# Nanobody design against an Enterococcus DUF7736 domain-containing protein

Target sequence: MTDQEKVIFSAYTSIYISSNISAMHEYIESKIKRTLFSHELIDPEVQKEIREKVSSDYNKIDVTERKKVERALYE

Starting nanobody (both chains numbered sequentially): QVQLQESGGGLVQAGGSLRLSCAASRSVPIIVKKNWYRQPPGMQRELVATIKRRGRTNYADSVKGRFTISRDRARNTVYLQMNSLKPEDTGVYYCNAITVNSVLDNSPGYWGQGTQVTVSS

Predicted starting complex, target first:
């Protein structure tokens, strides 16, 4: 999984696996086309908006790699 | 850089108790599990206890019922409560944190420097 794919995964799932917080914020802002404030990341409605805008990119991540991370996170 | 720091080791008589702590020096990427290992004198490092992200725990047979792994999420700290200690529990105890990156690229995760536990008869 590339660094950018980790950013995409983190944005979609609301689970931070990327070490680059600034890159994740910039990526999300580019997708929702507005400034993102840190307190908004815990808002369920904002999380839903992010998931909808990011879903196309998230689905392009290799399924085997996505499932590997998901199993580790949810065990 | 992230460092894990163990504390709470020392010299104790058989039948005694110790509580080990492992704290991170700063925030880490998502941790999927934390482990306690020990290295007895002249032997290979062995897994003692595991706590997974969702709270499930596992123990080596040699420590079941005597040792308890736990955590304080607010302090980013994991503990090992060691009761009914035996001379064979003597060794260097290491904290280990497995990250998502460790899972993806088979890297070793984060390790502490270790804390000595000596159990005298």
């Amino acid at each position: 999984m590339t660094d950018q794919e980790k950013v995409i995964f983190s944005a979609y799932t609301s689970i931070y696996i990327s070490s680059n917080i600034s890159a994740m914020h910039e990526y999300i802002e580019s997708k929702i086309k507005r400034t993102l404030f840190s307190h908004e990341l815990i808002d369920p409605e904002v999380q839903k908006e992010i998931r909808e805008k990011v879903s196309s990119d998230y689905n392009k991540i290799d399924v085997t790699e996505r499932k590997k991370v998901e199993r580790a996170l949810y065990e | 850089q992230v460092q894990l720091q163990e504390s709470g080791g020392g010299l104790v008589q058989a039948g005694g108790s110790l509580r080990l702590s492992c704290a991170a020096s700063r925030s880490v990427p998502i941790i999927v599990k934390k482990n306690w290992y020990r290295q007895p004198p002249g032997m290979q490092r062995e897994l003692v206890a595991t706590i997974k992200r969702r709270g499930r725990t596992n123990y080596a047979d040699s420590v079941k019922g005597r040792f308890t792994i736990s955590r304080d999420r607010a302090r980013n700290t994991v503990y090992l409560q060691m009761n009914s200690l035996k001379p064979e529990d003597t060794g260097v105890y290491y904290c280990n944190a497995i990250t998502v990156n460790s899972v993806l690229d088979n890297s070793p995760g984060y390790w502490g420097q270790g804390t000595q536990v000596t159990v005298s008869s």

All structures and effects described here come from computation, and none has been measured experimentally.

## 1. V32E + R54Y

V32E + R54Y gives a predicted loss against the parent, the best design so far, which here is the starting nanobody. In the parent, V32 in CDR1 rests on target A72, and R54 in CDR2 lies against target Y74 and E75. The candidate has no reliable pose, so its contacts are unknown. A charged glutamate may suit the small nonpolar A72 poorly, but either mutation could be responsible.

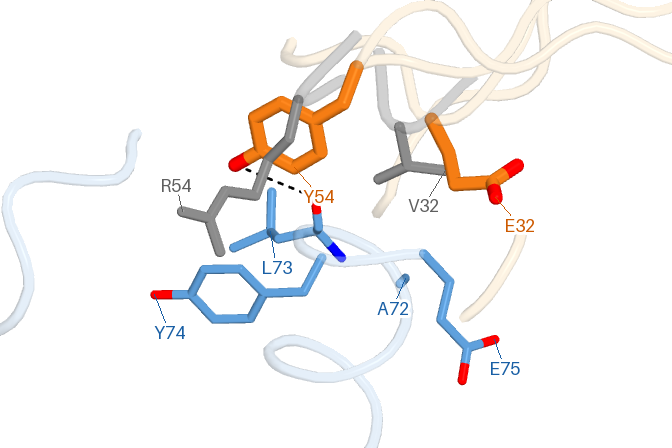
V32E and R54Y near target A72, L73, Y74 and E75, with old side chains in gray, new ones in orange and target residues in blue. Throughout, dashed lines are the polar contacts of just the one model drawn; the description keeps to bonds found in a majority of the models.

## 2. K52R + V100I

Predicted affinity is essentially unchanged with K52R + V100I, and the parent stays. In CDR2, K52 only grazes target E75, whereas R52 packs against it and forms a salt bridge. In CDR3, I100 keeps valine's contacts with target I17 and V69 and also reaches L73. The backbone of binder V103 gains a hydrogen bond to target K68. These additions look favorable, yet bring no net benefit.

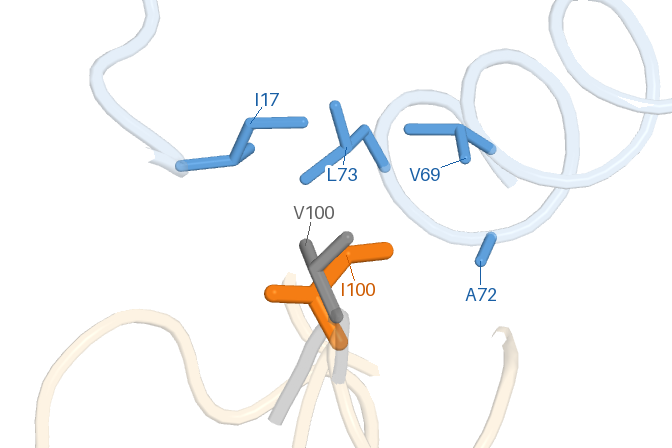
V100I among target I17, V69, A72 and L73.

## 3. R54S

R54S scores about level with the parent and is not kept. The short serine gives up arginine's packing on target Y74 and E75 and hydrogen-bonds to the E75 backbone. Binder I30 also leaves target Y16 and I17, and binder R53 loses its hydrogen bond to the target L73 backbone. Arginine at 54 therefore seems dispensable at this stage.

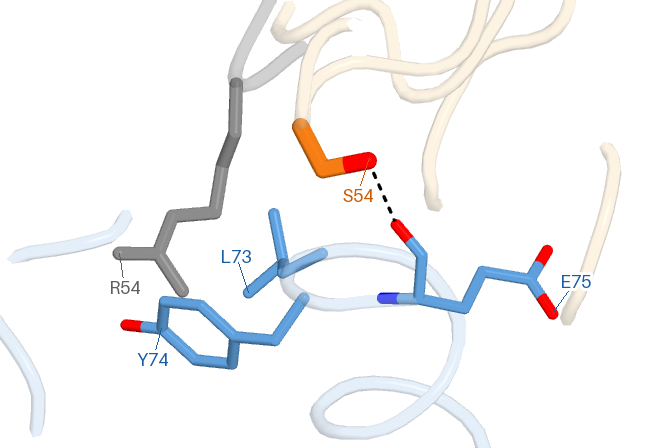
R54S beside target L73, Y74 and E75.

## 4. I30H + R54Y

With I30H + R54Y, the modelled interaction gets weaker, so the parent stands. I30 in CDR1 normally packs against target Y16 and I17, a greasy surface that the more polar histidine may fit less well. The candidate cannot be placed with confidence, however. It shares both that problem and R54Y with candidate 1, which casts suspicion on the tyrosine without isolating it.

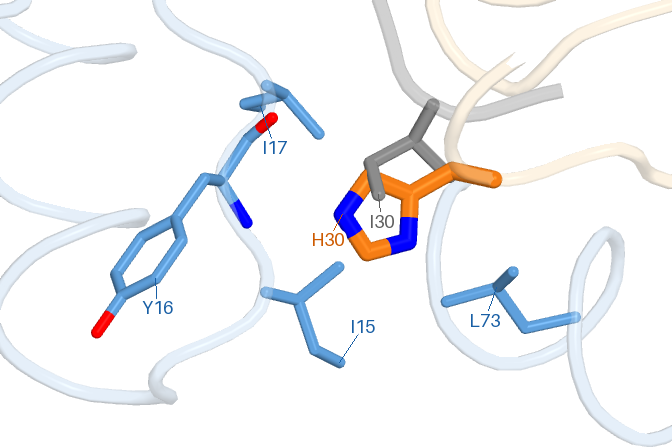
I30H near target I15, Y16, I17 and L73.

## 5. R53Y

R53Y is predicted to boost binding and becomes the parent. In CDR2, R53 packs on target L73 and hydrogen-bonds to its backbone. Tyrosine gives up that bond but covers both L73 and target I15, while binder R54 loses its packing on target E75. A broad ring plausibly buries these aliphatic side chains better than a flexible, charged arginine does.

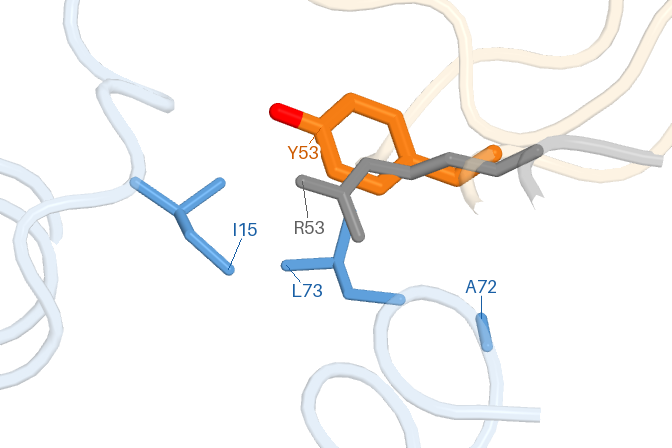
R53Y with target I15, A72 and L73.

## 6. K33I + Y53R

Predicted affinity decreases with K33I + Y53R, and neither mutation is kept. Position 33 in CDR1 has no stable target contact as lysine or isoleucine. Arginine at 53 recovers its hydrogen bond to the target L73 backbone but abandons I15, and binder R54 gains packing and a backbone hydrogen bond with target E75. The result agrees with candidate 5 in favoring coverage of I15 over these polar contacts, though K33I may contribute.

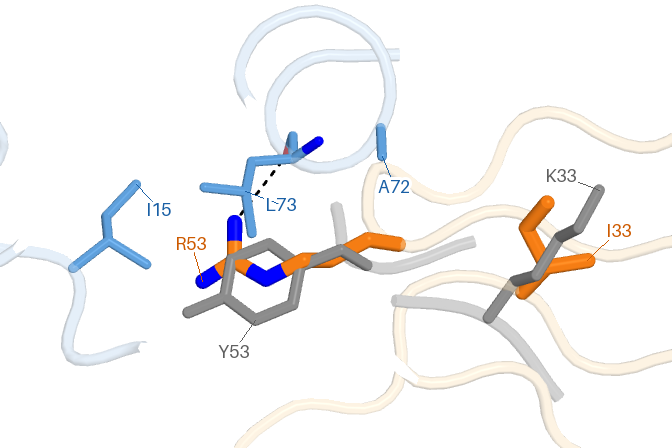
Y53R and K33I, with target I15, A72 and L73.

## 7. V28P + I30L

V28P + I30L brings a predicted gain, and both CDR1 mutations carry forward. Neither valine nor proline at 28 holds a steady target contact. Where I30 packs on target Y16 and I17, L30 only brushes I15, Y16, I17 and L73, and binder K52 loses its packing on target E75. The contacts do not explain the gain. Proline restricts the backbone and may help shape the loop, but the two effects cannot be separated here.

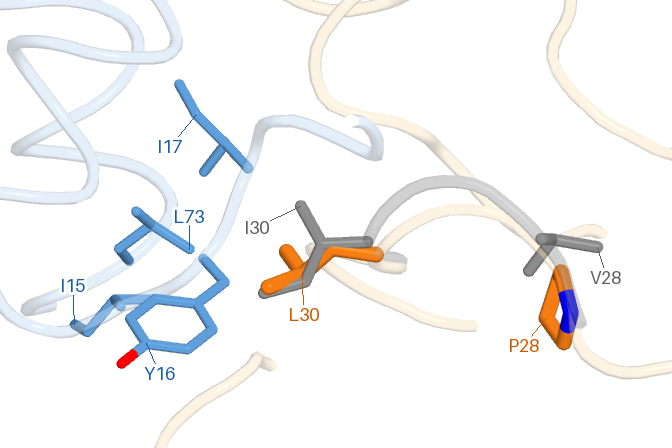
I30L and V28P, with target I15, Y16, I17 and L73.

## 8. Y53R + R54S

Y53R + R54S scores below the parent and is dropped. R53 retains target L73 but loses I15. S54 merely skims target E75, whereas R54 in this parent packs on target Y74 and hydrogen-bonds to the L73 backbone.

Other contacts shift too. Binder L30 settles onto target I15 and I17, binder V100 trades I17 for L73, and binder V103 and L104 lose target K68 and E65, respectively. Since R54S was neutral in an earlier parent, removal of the tyrosine is the likelier cause.

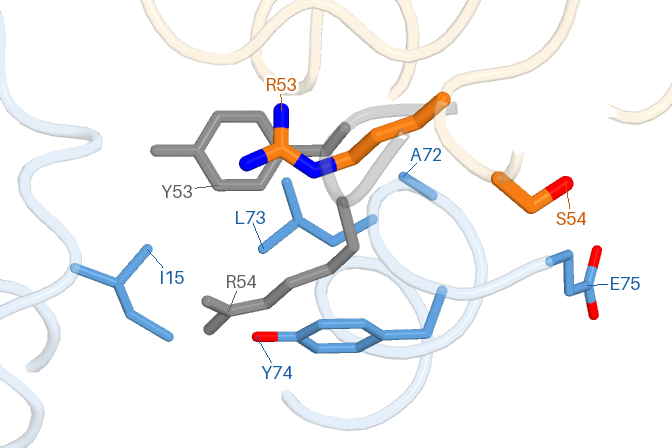
Y53R and R54S near target I15, A72, L73, Y74 and E75.

## 9. P29Q + K34R

The modelled interaction gets stronger with P29Q + K34R, making this candidate the parent. Neither CDR1 position contacts the target consistently before or after mutation, so any explanation is indirect. Replacing P29 frees the backbone next to P28 and might let the loop adopt a better shape, while K34R preserves a positive charge. Either could account for the gain.

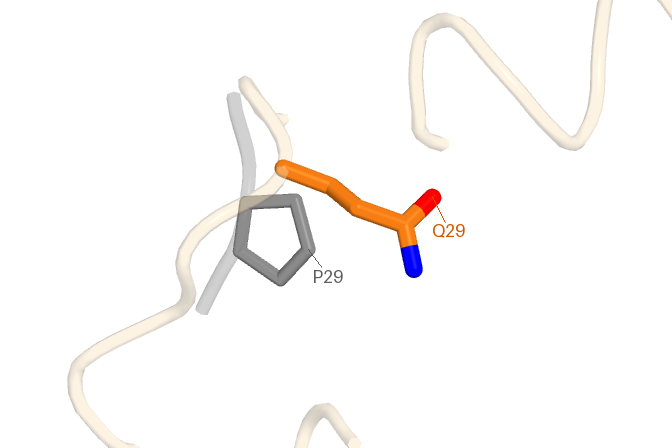
P29Q, with no target residue close enough to be drawn.

## 10. T99D

Predicted affinity increases with T99D, which joins the parent. Position 99 in CDR3 has no steady target contact as threonine or aspartate, and the new interactions appear in CDR1. The backbones of binder P28 and L30 hydrogen-bond to those of target S19 and I17, respectively, and binder Q29 hydrogen-bonds to target K6. Aspartate may help position CDR1 from within the nanobody, letting it pair with the target loop.

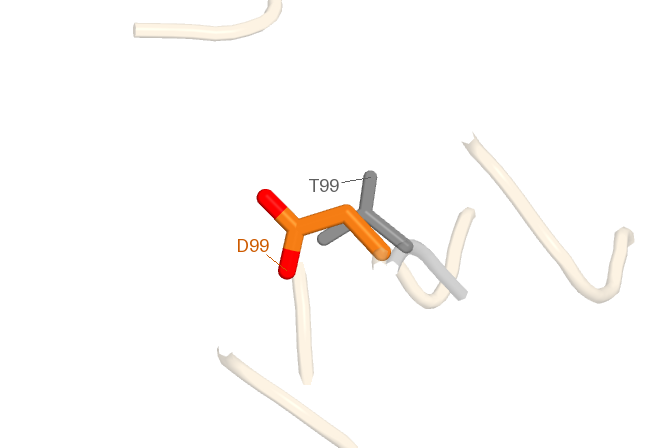
T99D, with no target residue near enough to be shown.

## 11. P28I + K33V

P28I + K33V produces a large predicted loss and is discarded. The P28 backbone hydrogen-bonds to target S19, but I28 makes no lasting contact, and binder L30 loses its backbone bond to target I17. Position 33 stays out of steady contact. Isoleucine has the same backbone carbonyl as proline, so the loss may reflect a change in loop shape, although K33V cannot be excluded.

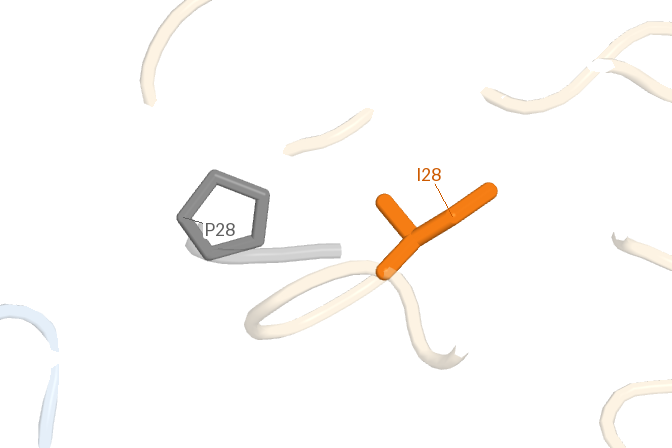
P28I, with the old binder laid onto the new pose and no target residue close enough to be drawn.

## 12. L30I

L30I is predicted to diminish binding, so leucine stays. Isoleucine still packs against target I17 but lacks leucine's backbone hydrogen bond to it. The backbone bond between binder P28 and target S19 also goes, as does the bond from the binder L104 backbone to target K68. Because the two side chains match in size and hydrophobicity, shape probably matters: isoleucine branches next to the backbone and may hinder close pairing of the loops.

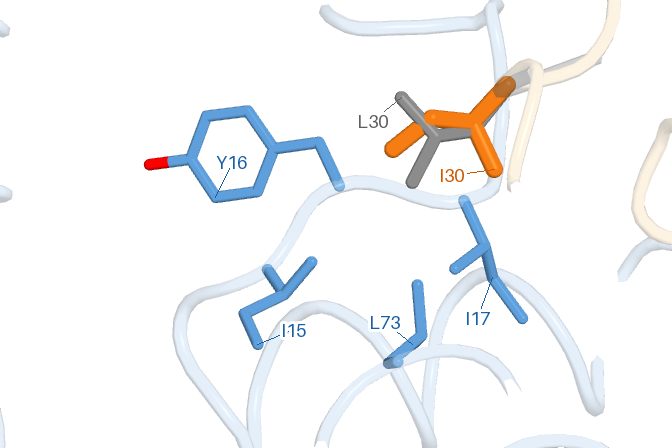
L30I beside target I15, Y16, I17 and L73.

## 13. K52R + R54F

For K52R + R54F the result is a predicted loss, and the parent is retained. R52 turns a glancing contact with target E75 into packing and a hydrogen bond to its backbone. F54 spreads over target I15, L73 and Y74 but cannot make arginine's hydrogen bond to the L73 backbone. Binder L30 also loses its backbone bond to target I17. The added CDR2 packing may come at the expense of CDR1 alignment.

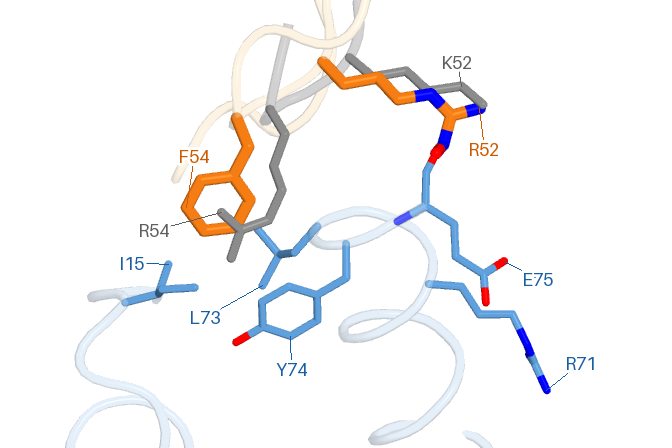
R54F and K52R near target I15, R71, L73, Y74 and E75.

## 14. R54H + V103F

The modelled interaction gets much weaker with R54H + V103F, and both are set aside. In the parent, R54 engages target Y74 and the L73 backbone, while V103 in CDR3 sits against K68 and A72 on a target helix. No trustworthy pose emerges for the candidate. Histidine may lack arginine's reach, or phenylalanine may crowd the helix, but neither idea can be checked against contacts.

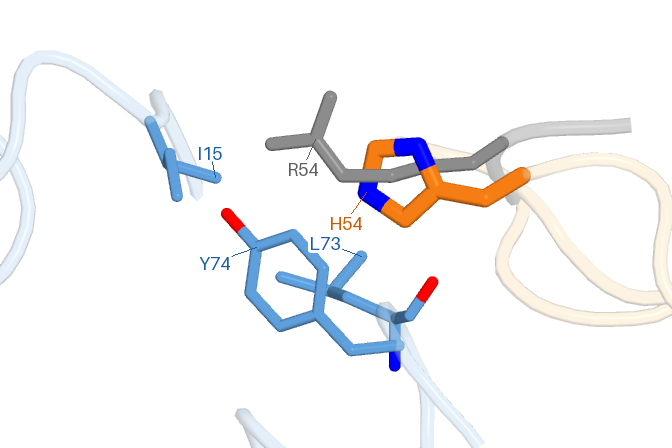
R54H near target I15, L73 and Y74.

## 15. L30F + L104N

L30F + L104N scores far below the parent and is not adopted. F30 packs on target Y16, I17 and L73 but loses the backbone bond to I17. In CDR3, L104 covers target M1, E65 and V69 and bonds to K68 through its backbone, whereas the polar N104 keeps only E65.

The backbone pairing of binder P28 with target S19 and the bond from binder Q29 to target K6 also disappear. A new salt bridge between binder K52 and target E75 does not compensate. Both a displaced CDR1 and lost hydrophobic cover are plausible causes.

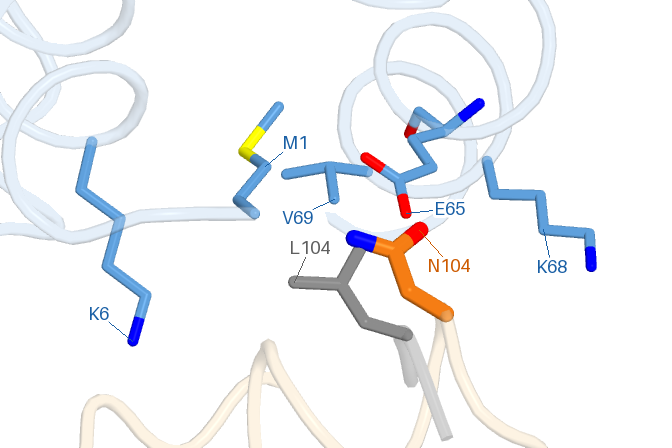
L104N with target M1, K6, E65, K68 and V69.

## 16. L30H + V103L

Predicted affinity decreases sharply with L30H + V103L, leaving the parent in place. H30 packs on target I17 without leucine's backbone bond, and the P28 backbone pairing with target S19 and the Q29 bond to target K6 are lost again. L103 stays on target K68 but shifts from A72 to V69, and its backbone takes over the bond to K68 from binder L104. Binder L104 now packs on K68 and binder N106 hydrogen-bonds to it, but these gains apparently fail to offset the disruption.

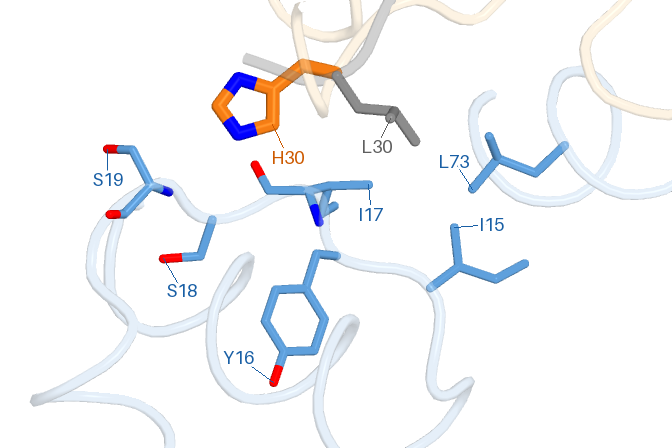
L30H near target I15, Y16, I17, S18, S19 and L73.

## 17. L30Q + R54Y

L30Q + R54Y is predicted to diminish binding greatly and is not carried forward. Q30 still lies against target I17, but it is more polar than leucine and loses the backbone bond. Y54, like F54, covers target I15, L73 and Y74 while giving up the hydrogen bond to the L73 backbone. Binder V32 also gains contact with L73. Broader packing again seems a poor trade for hydrogen bonds, though each mutation's share is unknown.

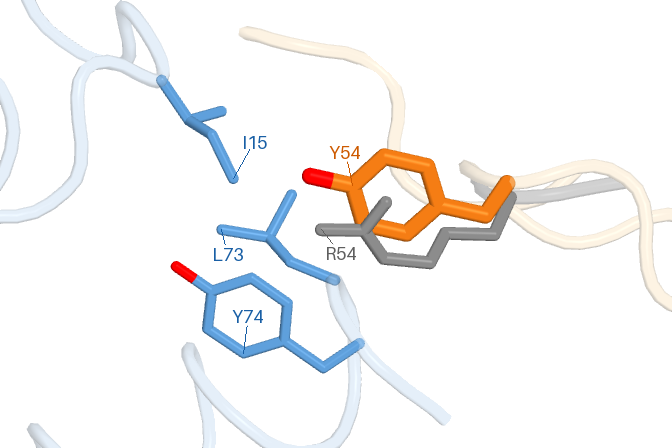
R54Y beside target I15, L73 and Y74.

## 18. P28L

With P28L, the predicted loss is large, and proline is retained. L28 has no steady target contact, so the bonds to target S19 vanish. The hydrogen bonds from binder Q29, L30 and L104 to target K6, I17 and K68, respectively, go as well, while L30 gains packing on target L73. This single mutation echoes candidate 11 and suggests that proline's ring holds CDR1 in a shape on which the wider interface depends.

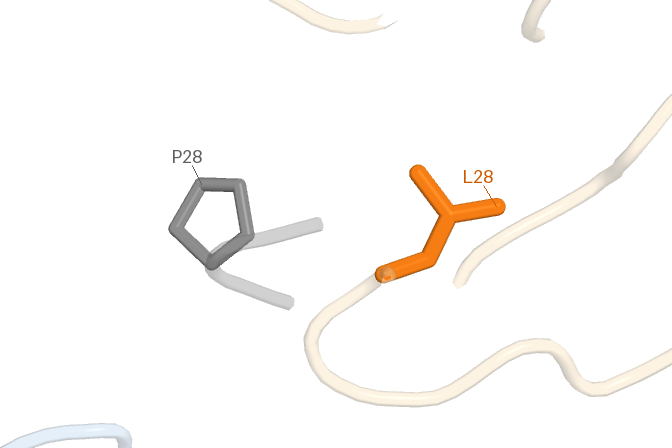
P28L, with the old binder laid onto the new pose and no target residue near enough to be shown.

## The final design and what the target favors

Candidate 10 is the best overall. It carries V28P + P29Q + I30L + K34R + R53Y + T99D, scores far above the starting nanobody, and has a confidently predicted interface.

Final sequence: QVQLQESGGGLVQAGGSLRLSCAASRSPQLIVKRNWYRQPPGMQRELVATIKYRGRTNYADSVKGRFTISRDRARNTVYLQMNSLKPEDTGVYYCNAIDVNSVLDNSPGYWGQGTQVTVSS

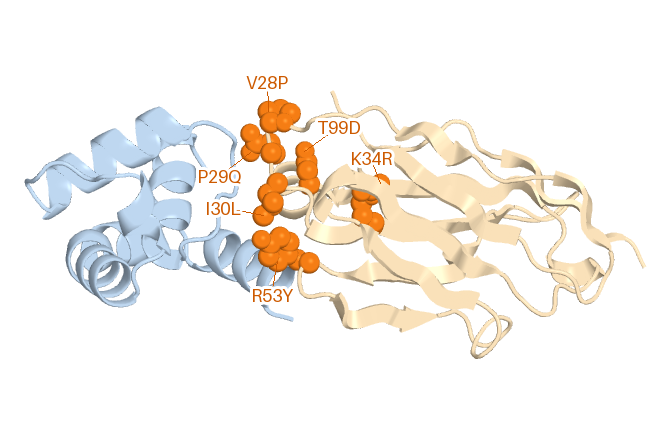
The whole final complex, with the target in pale blue, the binder in pale orange and side chains that differ from the start as orange spheres.

The predictions favor a CDR1 that pairs backbone to backbone with the target loop at I17 and S19. That calls for proline at binder position 28 and leucine at 30, with Q29 reaching target K6. Aspartate at 99 appears to support this arrangement indirectly. R34 arrived together with Q29, so its own value is unknown.

In CDR2, the predictions favor tyrosine at 53 over target I15 and L73, with R54 on target Y74 and the L73 backbone. Aliphatic binder residues supply much of the remaining contact: V32 on target A72, V100 on I17 and V69, V103 on K68 and A72, and L104 on M1, E65 and V69. Binder N101 adds a hydrogen bond to target K6. These last positions were never varied alone, so their preferences are less certain.

The clearest things to avoid are replacing P28 with a branched aliphatic residue, replacing L30 even with isoleucine, and returning to arginine at 53. Every candidate with an aromatic residue at 54 scores below its parent, though always alongside another mutation. Extra contacts with target E75 bring no evident predicted benefit, and added packing is not favored when it costs the CDR1 backbone bonds.